Student: The target is the GSKIP domain-containing protein from Zophobas morio.

Target sequence: MTEKVLDAENWKLEALAVVKDIENHVKSITVLNGTDQQIYFNLTTIEGNDFCIELSGSGFRVAGKSYNQKSDENEDFFETPYSLLDHVSPSFHKSFGNELLSKLTDLSNKNL

Starting minibinder: SKEEIKAVVAEETKKAFGSPNGKGPKGFPFGLANGIVEALKKLPPKTKEIAVEAFLEELENDEKLRPFYDEYKKKLQ

Structure prediction before any mutation:
């Protein structure tokens, strides 16, 4: 077992965790194959816009404005998938806020 | 509980803004912050008080977020 294989498995695990975190805030998200240094997603926003997203040690960035487009050009990195979505998905903040409201309302009801 | 409410707010704030001293390449995420404000305003009064306090503490305690503290404190009054 090499460090390259272990790193690729770790990126896949990270990608799957990202999917679970944001799948309810997008129309679709699919994990693509990656390397020992990065992994990609095909993502469709609530608005119906397609993107290819890169996750690496530098964070999240838009790698393409269509599925499977893995450019390494001039796109800023975001620390979280949430901040990237806020950048590319105008309706995302409403979806995020509604989930927060639901979580806090559930806690309020349990304590009553 | 109060502790559970604060923990949820802290976790969701971390998702929105990143870690303390984290990089914010596009500046403050006004969209997400406004979404949080709208959610907090809809809570029952006791829960709202606790959650608002927790949110403002997150803004105050992160050096990159602190400049927005007064603005959001006003929005939540």
């Amino acid at each position: 077992m090499t460090e390259k294989v272990l790193d690729a498995e770790n990126w896949k695990l990270e990608a799957l965790a990202v999917v679970k975190d944001i799948e309810n805030h997008v129309k679709s998200i699919t994990v693509l194959n990656g390397t020992d240094q990065q992994i990609y997603f095909n993502l469709t926003t609530i608005e119906g816009n397609d993107f290819c997203i890169e996750l690496s040690g530098s964070g999240f960035r838009v790698a393409g404005k269509s599925y499977n487009q893995k450019s390494d050009e001039n796109e800023d990195f975001f620390e979280t998938p949430y901040s990237l979505l806020d950048h590319v998905s105008p309706s995302f903040h409403k979806s995020f806020g509604n989930e927060l409201l639901s979580k806090l309302t559930d806690l309020s009801n349990k304590n009553l | 509980s109060k502790e559970e409410i604060k923990a949820v707010v802290a976790e969701e704030t971390k998702k929105a803004f990143g870690s303390p001293n984290g990089k914010g390449p596009k500046g403050f995420p006004f969209g997400l912050a406004n979404g949080i404000v709208e959610a907090l305003k809809k809570l029952p009064p006791k829960t709202k008080e606790i959650a608002v306090e927790a949110f403002l503490e997150e803004l105050e305690n992160d050096e990159k977020l602190r400049p927005f503290y007064d603005e959001y404190k006003k929005k939540l009054q």

Tutor: All the structures and binding outcomes here are computed, not measured.

Student: Would ordering Lys26Glu give me a better binder?

Tutor: No, a predicted equivalent. Lys26, in a binder loop, forms a salt bridge with the target's Asp76, while glutamate holds no lasting contact. That bridge appears dispensable, and the starting design remains the parent.

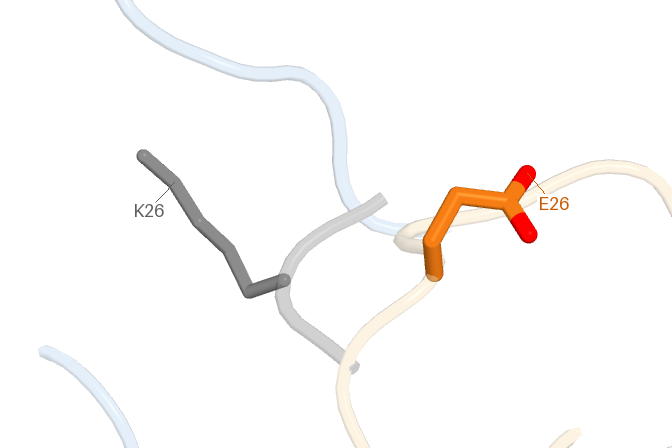
Lys26Glu, with no target residue near enough to draw; close-ups show old side chains gray, new ones orange and target residues blue. The close-ups each come from a single predicted structure, whose polar contacts are dashed; only those that persist from model to model count as bonds in the text.

Student: Does Lys15Trp outperform the parent?

Tutor: No, it is predicted to underperform. This helix 1 position keeps its backbone hydrogen bond to the target's Thr80 and its contact with Tyr82, but loses Phe96. Escaping the like charge of target Lys103 apparently doesn't compensate. Lys15 stays.

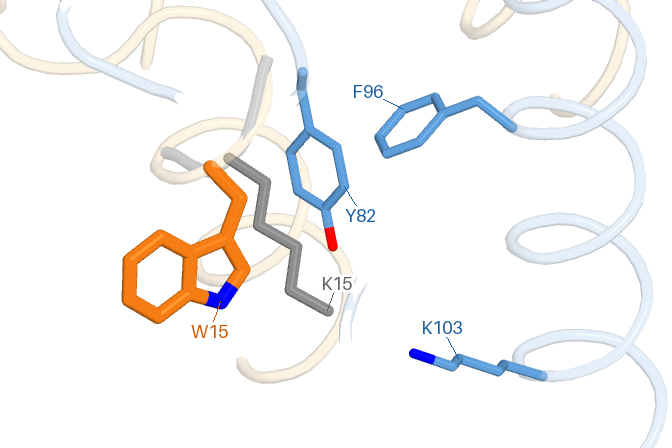
Lys15Trp with target Tyr82, Phe96 and Lys103.

Student: Is Leu32Trp worth pursuing?

Tutor: No, predicted binding is far worse. From helix 2, Leu32 nestles against the target's Tyr82, Asp86, Phe92 and Phe96. With tryptophan, the binder cannot be placed reliably, probably because the ring is too large for this aromatic-lined site.

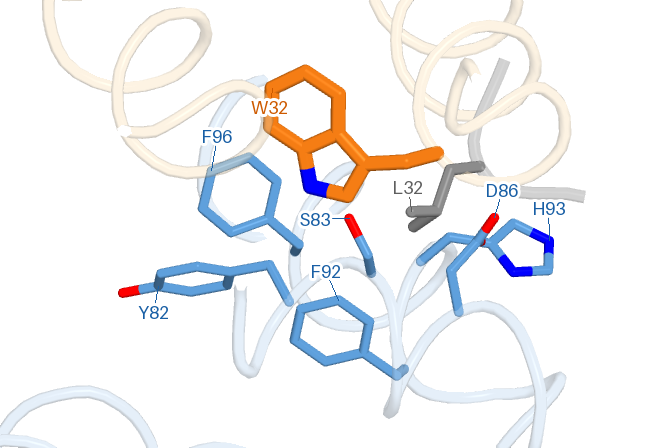
Leu32Trp with target Tyr82, Asp86, Phe92 and Phe96.

Student: How would you classify Pro25Phe?

Tutor: Neutral for predicted affinity. The loop proline only grazes the target's Phe77 and Phe78, and phenylalanine finds no stable partner. Nearby aromatics don't guarantee packing, and Pro25 stays.

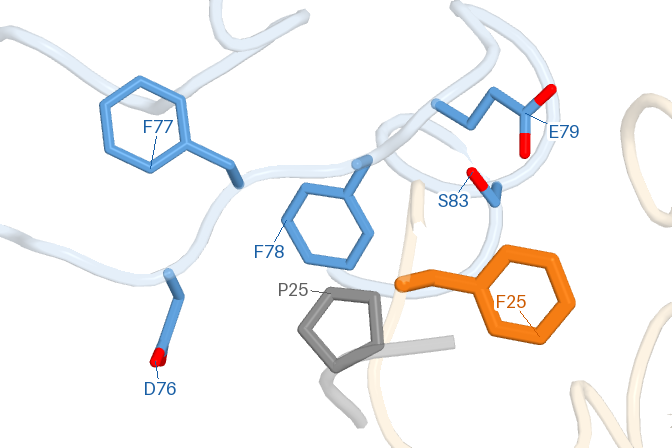
Pro25Phe with target Phe77 and Phe78.

Student: Quick check on Gly31Arg: gain, loss or wash?

Tutor: A predicted gain. Gly31, in helix 2, hardly reaches the target's Asp86 and His93. Arginine lies against His93 and gives Asp86 both a salt bridge and a hydrogen bond to its backbone. These likely outweigh Leu32 losing target Tyr82. This becomes the parent.

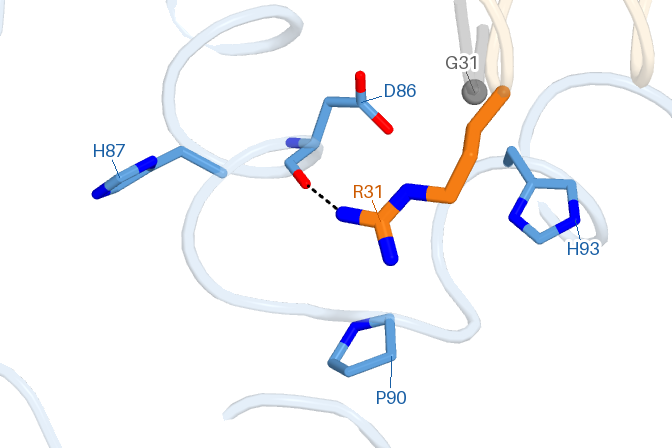
Gly31Arg with target Asp86 and His93.

Student: Would Arg31Phe give me a better binder than I have now?

Tutor: No, a worse one, by prediction. Phenylalanine still touches the target's His93 but gives up both of arginine's bonds to Asp86. Leu32 regains target Tyr82 and adds a backbone hydrogen bond to Asp86, yet that falls short. Arginine's charge and hydrogen bonding seem to matter more than bulk, so it stays.

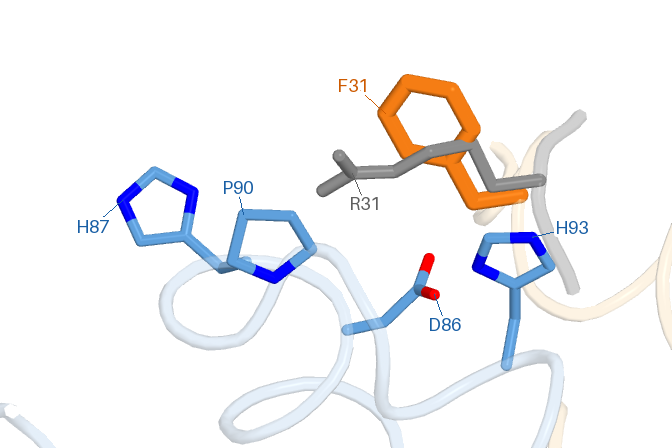
Arg31Phe with target Asp86 and His93.

Student: Is it correct that Ala16Gln beats the parent?

Tutor: No, it is predicted to do far worse. Either residue touches the target's Phe96 from helix 1, but the binder's Ser19 loses its hydrogen bond to target Glu79. A longer, polar side chain may crowd this spot, though the contacts don't fully explain so large a drop.

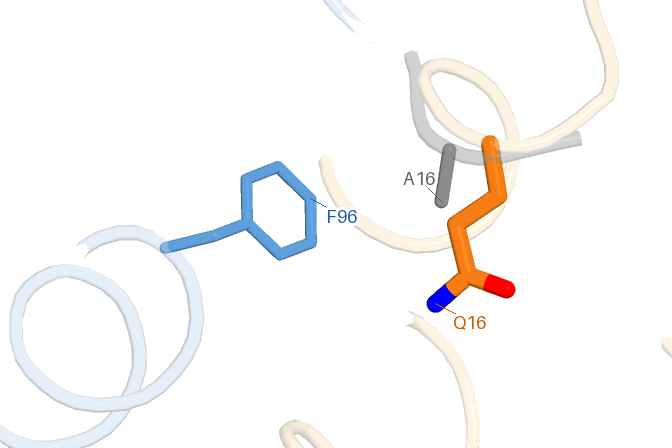
Ala16Gln with target Phe96.

Student: Is Leu40Phe worth following up?

Tutor: Not for binding, which is predicted to be unchanged. In helix 2, leucine just brushes the target's Leu104, whereas phenylalanine packs against Leu100 and Leu104. Meanwhile, Lys15 loses target Phe96 and Ser19 loses its bond to target Glu79, so the effects may cancel. Leu40 stays.

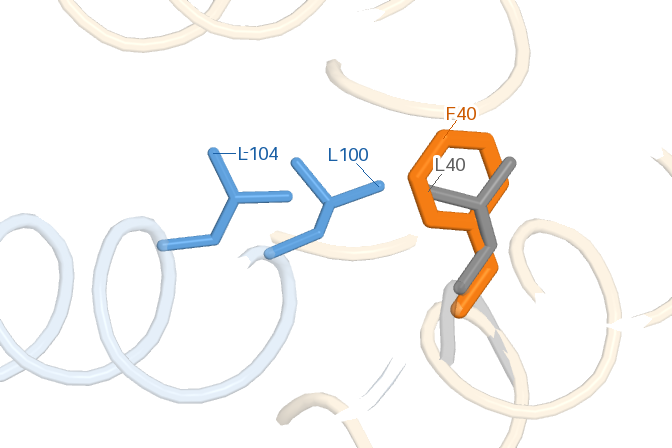
Leu40Phe with target Leu100 and Leu104.

Student: Is Leu32Asn affinity-enhancing, affinity-reducing or neutral?

Tutor: Affinity-reducing, in the prediction. Asparagine hydrogen-bonds to the backbone of the target's Tyr82, and its own backbone bonds to Asp86. It still touches Asp86 and Phe92 but loses His93 and Phe96. Together with the tryptophan result, this suggests the site needs a nonpolar side chain of moderate size.

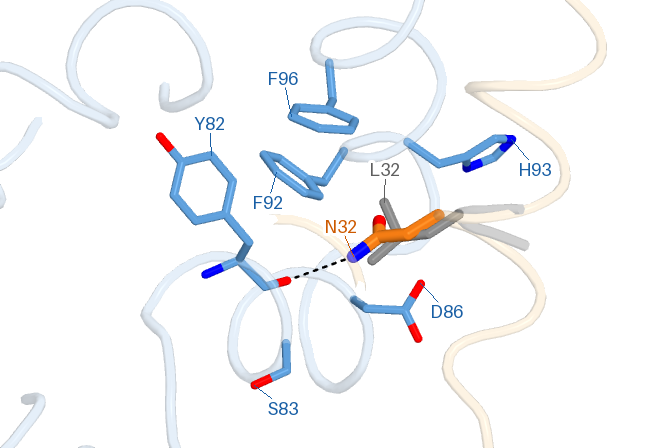
Leu32Asn with target Tyr82, Asp86, Phe92, His93 and Phe96.

Student: And Glu12Tyr: gain, loss or wash?

Tutor: A computed gain. Glu12, in helix 1, touches the target's Leu100 and forms a salt bridge with Lys103. Tyrosine spreads over Phe96, Glu99, Leu100 and Lys103, hydrogen-bonding to Glu99 and Lys103. A ring with a polar tip plausibly suits this partly greasy, partly charged patch. Although Pro25 loses target Phe78, the new parent carries Tyr12 alongside Arg31.

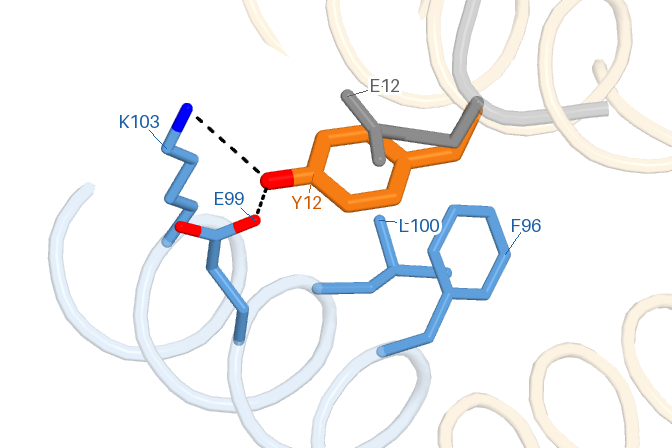
Glu12Tyr with target Phe96, Glu99, Leu100 and Lys103.

Student: Would ordering Ala39Val get me a better binder?

Tutor: No, the prediction is an equivalent one. Both residues meet the target's Gly97, Leu100 and Leu101 from helix 2. Valine adds no partner, while Leu32 loses target Asp86 and Leu43 loses target Leu101. Alanine seems sufficient and stays.

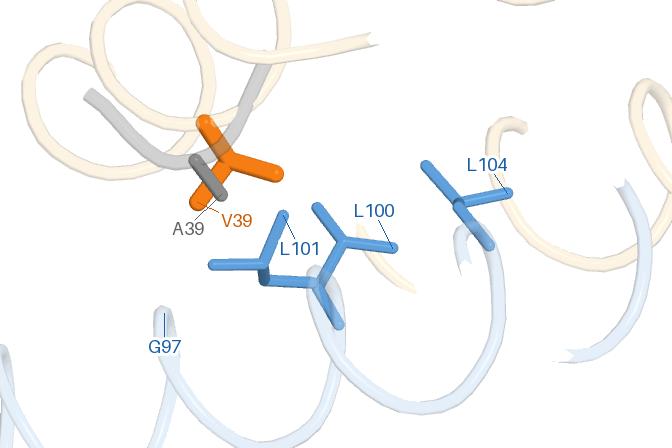
Ala39Val with target Gly97, Leu100 and Leu101.

Student: Does Gly24Ser outperform the parent?

Tutor: No, predicted performance is on par. Neither residue makes lasting contact with the target from this loop, so the hydroxyl has no evident job. Gly24 stays.

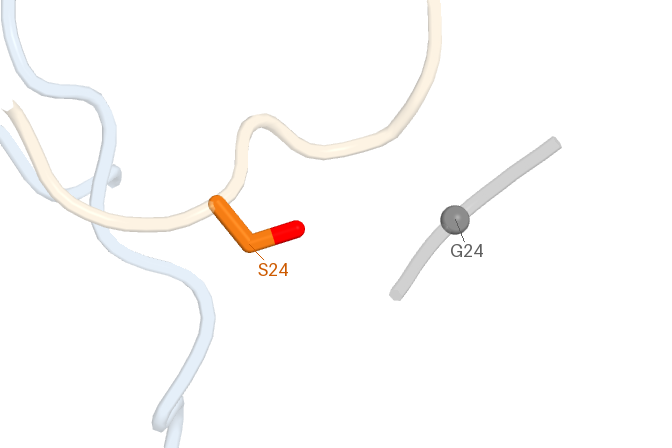
Gly24Ser, with no target residue near enough to draw.

Student: Is Lys42Tyr worth pursuing?

Tutor: Not for binding; the prediction is about the same. Both side chains rest on the target's Leu101 from helix 2, and with tyrosine, Ala39 loses target Leu100. Lysine's hydrocarbon stem may serve as well as a ring, and it stays.

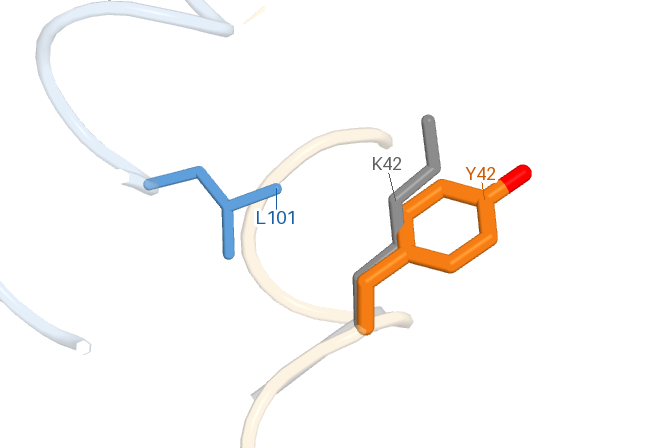
Lys42Tyr with target Leu101.

Student: How would you classify Leu32Asn now that the parent has Tyr12?

Tutor: Again predicted to reduce affinity. Asparagine bonds to the backbone of the target's Tyr82 and touches Asp86, Phe92 and this time Phe96, but loses His93. Even with similar neighbors, a polar amide seems a poor replacement for leucine among these rings.

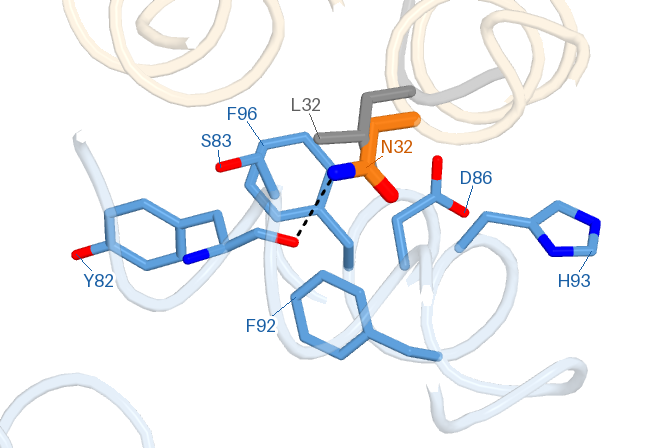
Leu32Asn with target Tyr82, Asp86, Phe92, His93 and Phe96.

Student: Quick check on Leu43Trp: gain, loss or wash?

Tutor: A large predicted loss. From the loop after helix 2, tryptophan keeps leucine's contacts with the target's Leu101 and Leu104 and adds a hydrogen bond to Thr105. However, Ala39 loses target Leu100 and Leu101, and Thr47 loses its hydrogen bond to target Ser108. The bulky ring probably pushes its neighbors off the target.

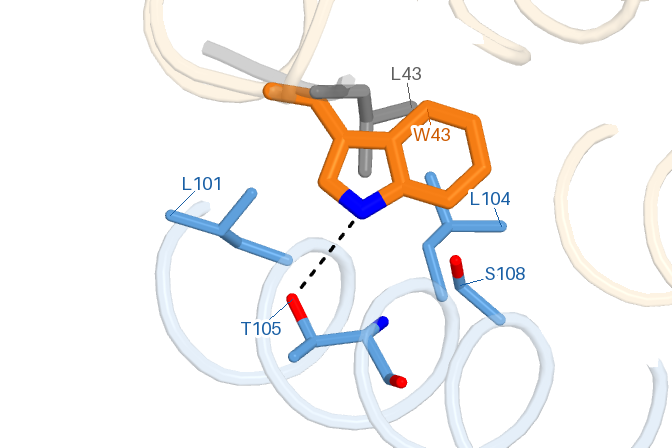
Leu43Trp with target Leu101, Leu104, Thr105 and Ser108.

Student: Would Asn21Lys give me a better binder?

Tutor: No, an equivalent one is expected. The loop asparagine leans on the target's Phe78, while lysine only skims Glu79, forming no salt bridge. Neither contact seems important, and Asn21 stays.

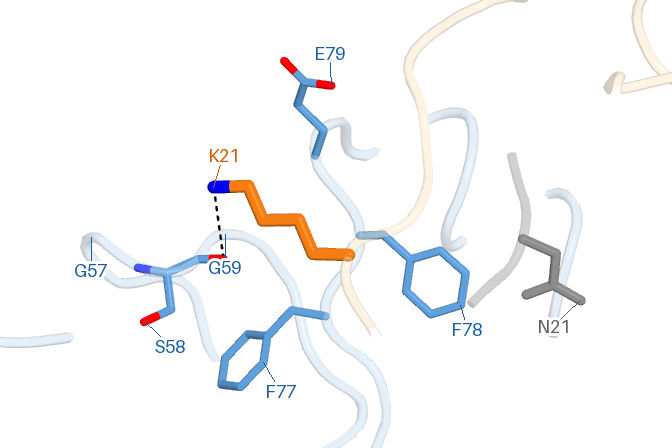
Asn21Lys with target Phe78 and Glu79.

Student: Is it correct to say Gly35Ser outperforms the parent?

Tutor: Correct, according to the prediction. Gly35, in helix 2, makes only faint contact with the target's His93 and Gly97. Serine hydrogen-bonds to the His93 backbone, although Ala39 loses target Gly97. It is probably small enough to add a bond where the helices run close, and it joins the parent.

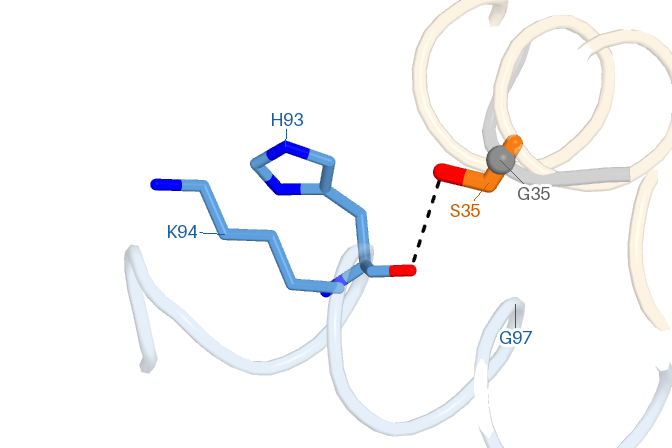
Gly35Ser with target His93 and Gly97.

Student: Is Glu49Lys worth pursuing?

Tutor: Not for binding, as the computed outcome is unchanged. Neither residue engages the target steadily from helix 3. The binder's Ser1 gains a backbone hydrogen bond to target Asn111, with no apparent benefit. Glu49 stays.

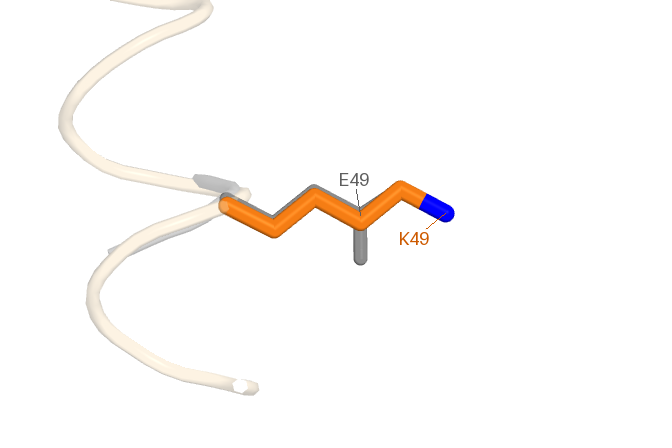
Glu49Lys, with no target residue near enough to draw.

Student: Which design comes out best overall?

Tutor: The one carrying Gly31Arg, Glu12Tyr and Gly35Ser. It is predicted to bind far better than the start, with a confidently modelled interface.

Final sequence: SKEEIKAVVAEYTKKAFGSPNGKGPKGFPFRLANSIVEALKKLPPKTKEIAVEAFLEELENDEKLRPFYDEYKKKLQ

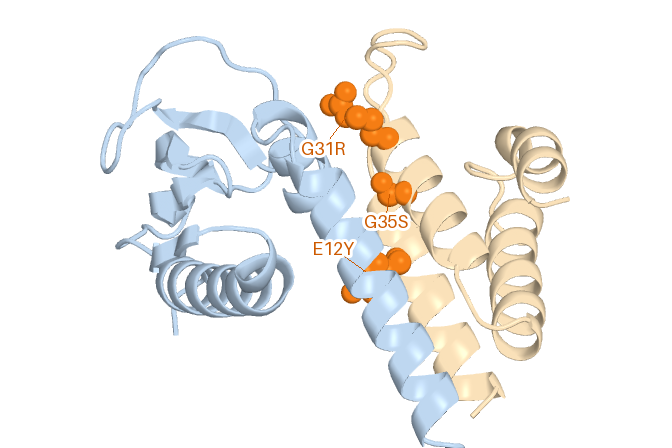
The final complex, with the target pale blue, the binder pale orange and side chains that differ from the start as orange spheres.

Student: So what does this target want from a binder?

Tutor: The predictions favor close nonpolar packing along the target helix running from Phe92 to Ser108. The binder supplies it with Leu32 among the aromatics, a small Ala16 against Phe96, and Leu43 on Leu101 and Leu104. Its Val8, Val9, Ile36 and Ala39 fill out that face.

Around this core, they favor polar groups with specific target partners: arginine at binder position 31 for Asp86, tyrosine at 12 for Glu99 and Lys103, and serine at 35 for the His93 backbone.

They disfavor tryptophan at 15, 32 or 43, glutamine at 16, asparagine at 32 and phenylalanine in place of Arg31. The edits tried in the loop at 21 to 26 and at 49 make little difference, as does extra bulk at 39, 40 or 42. A new contact is no sure gain, especially when its neighbors lose theirs.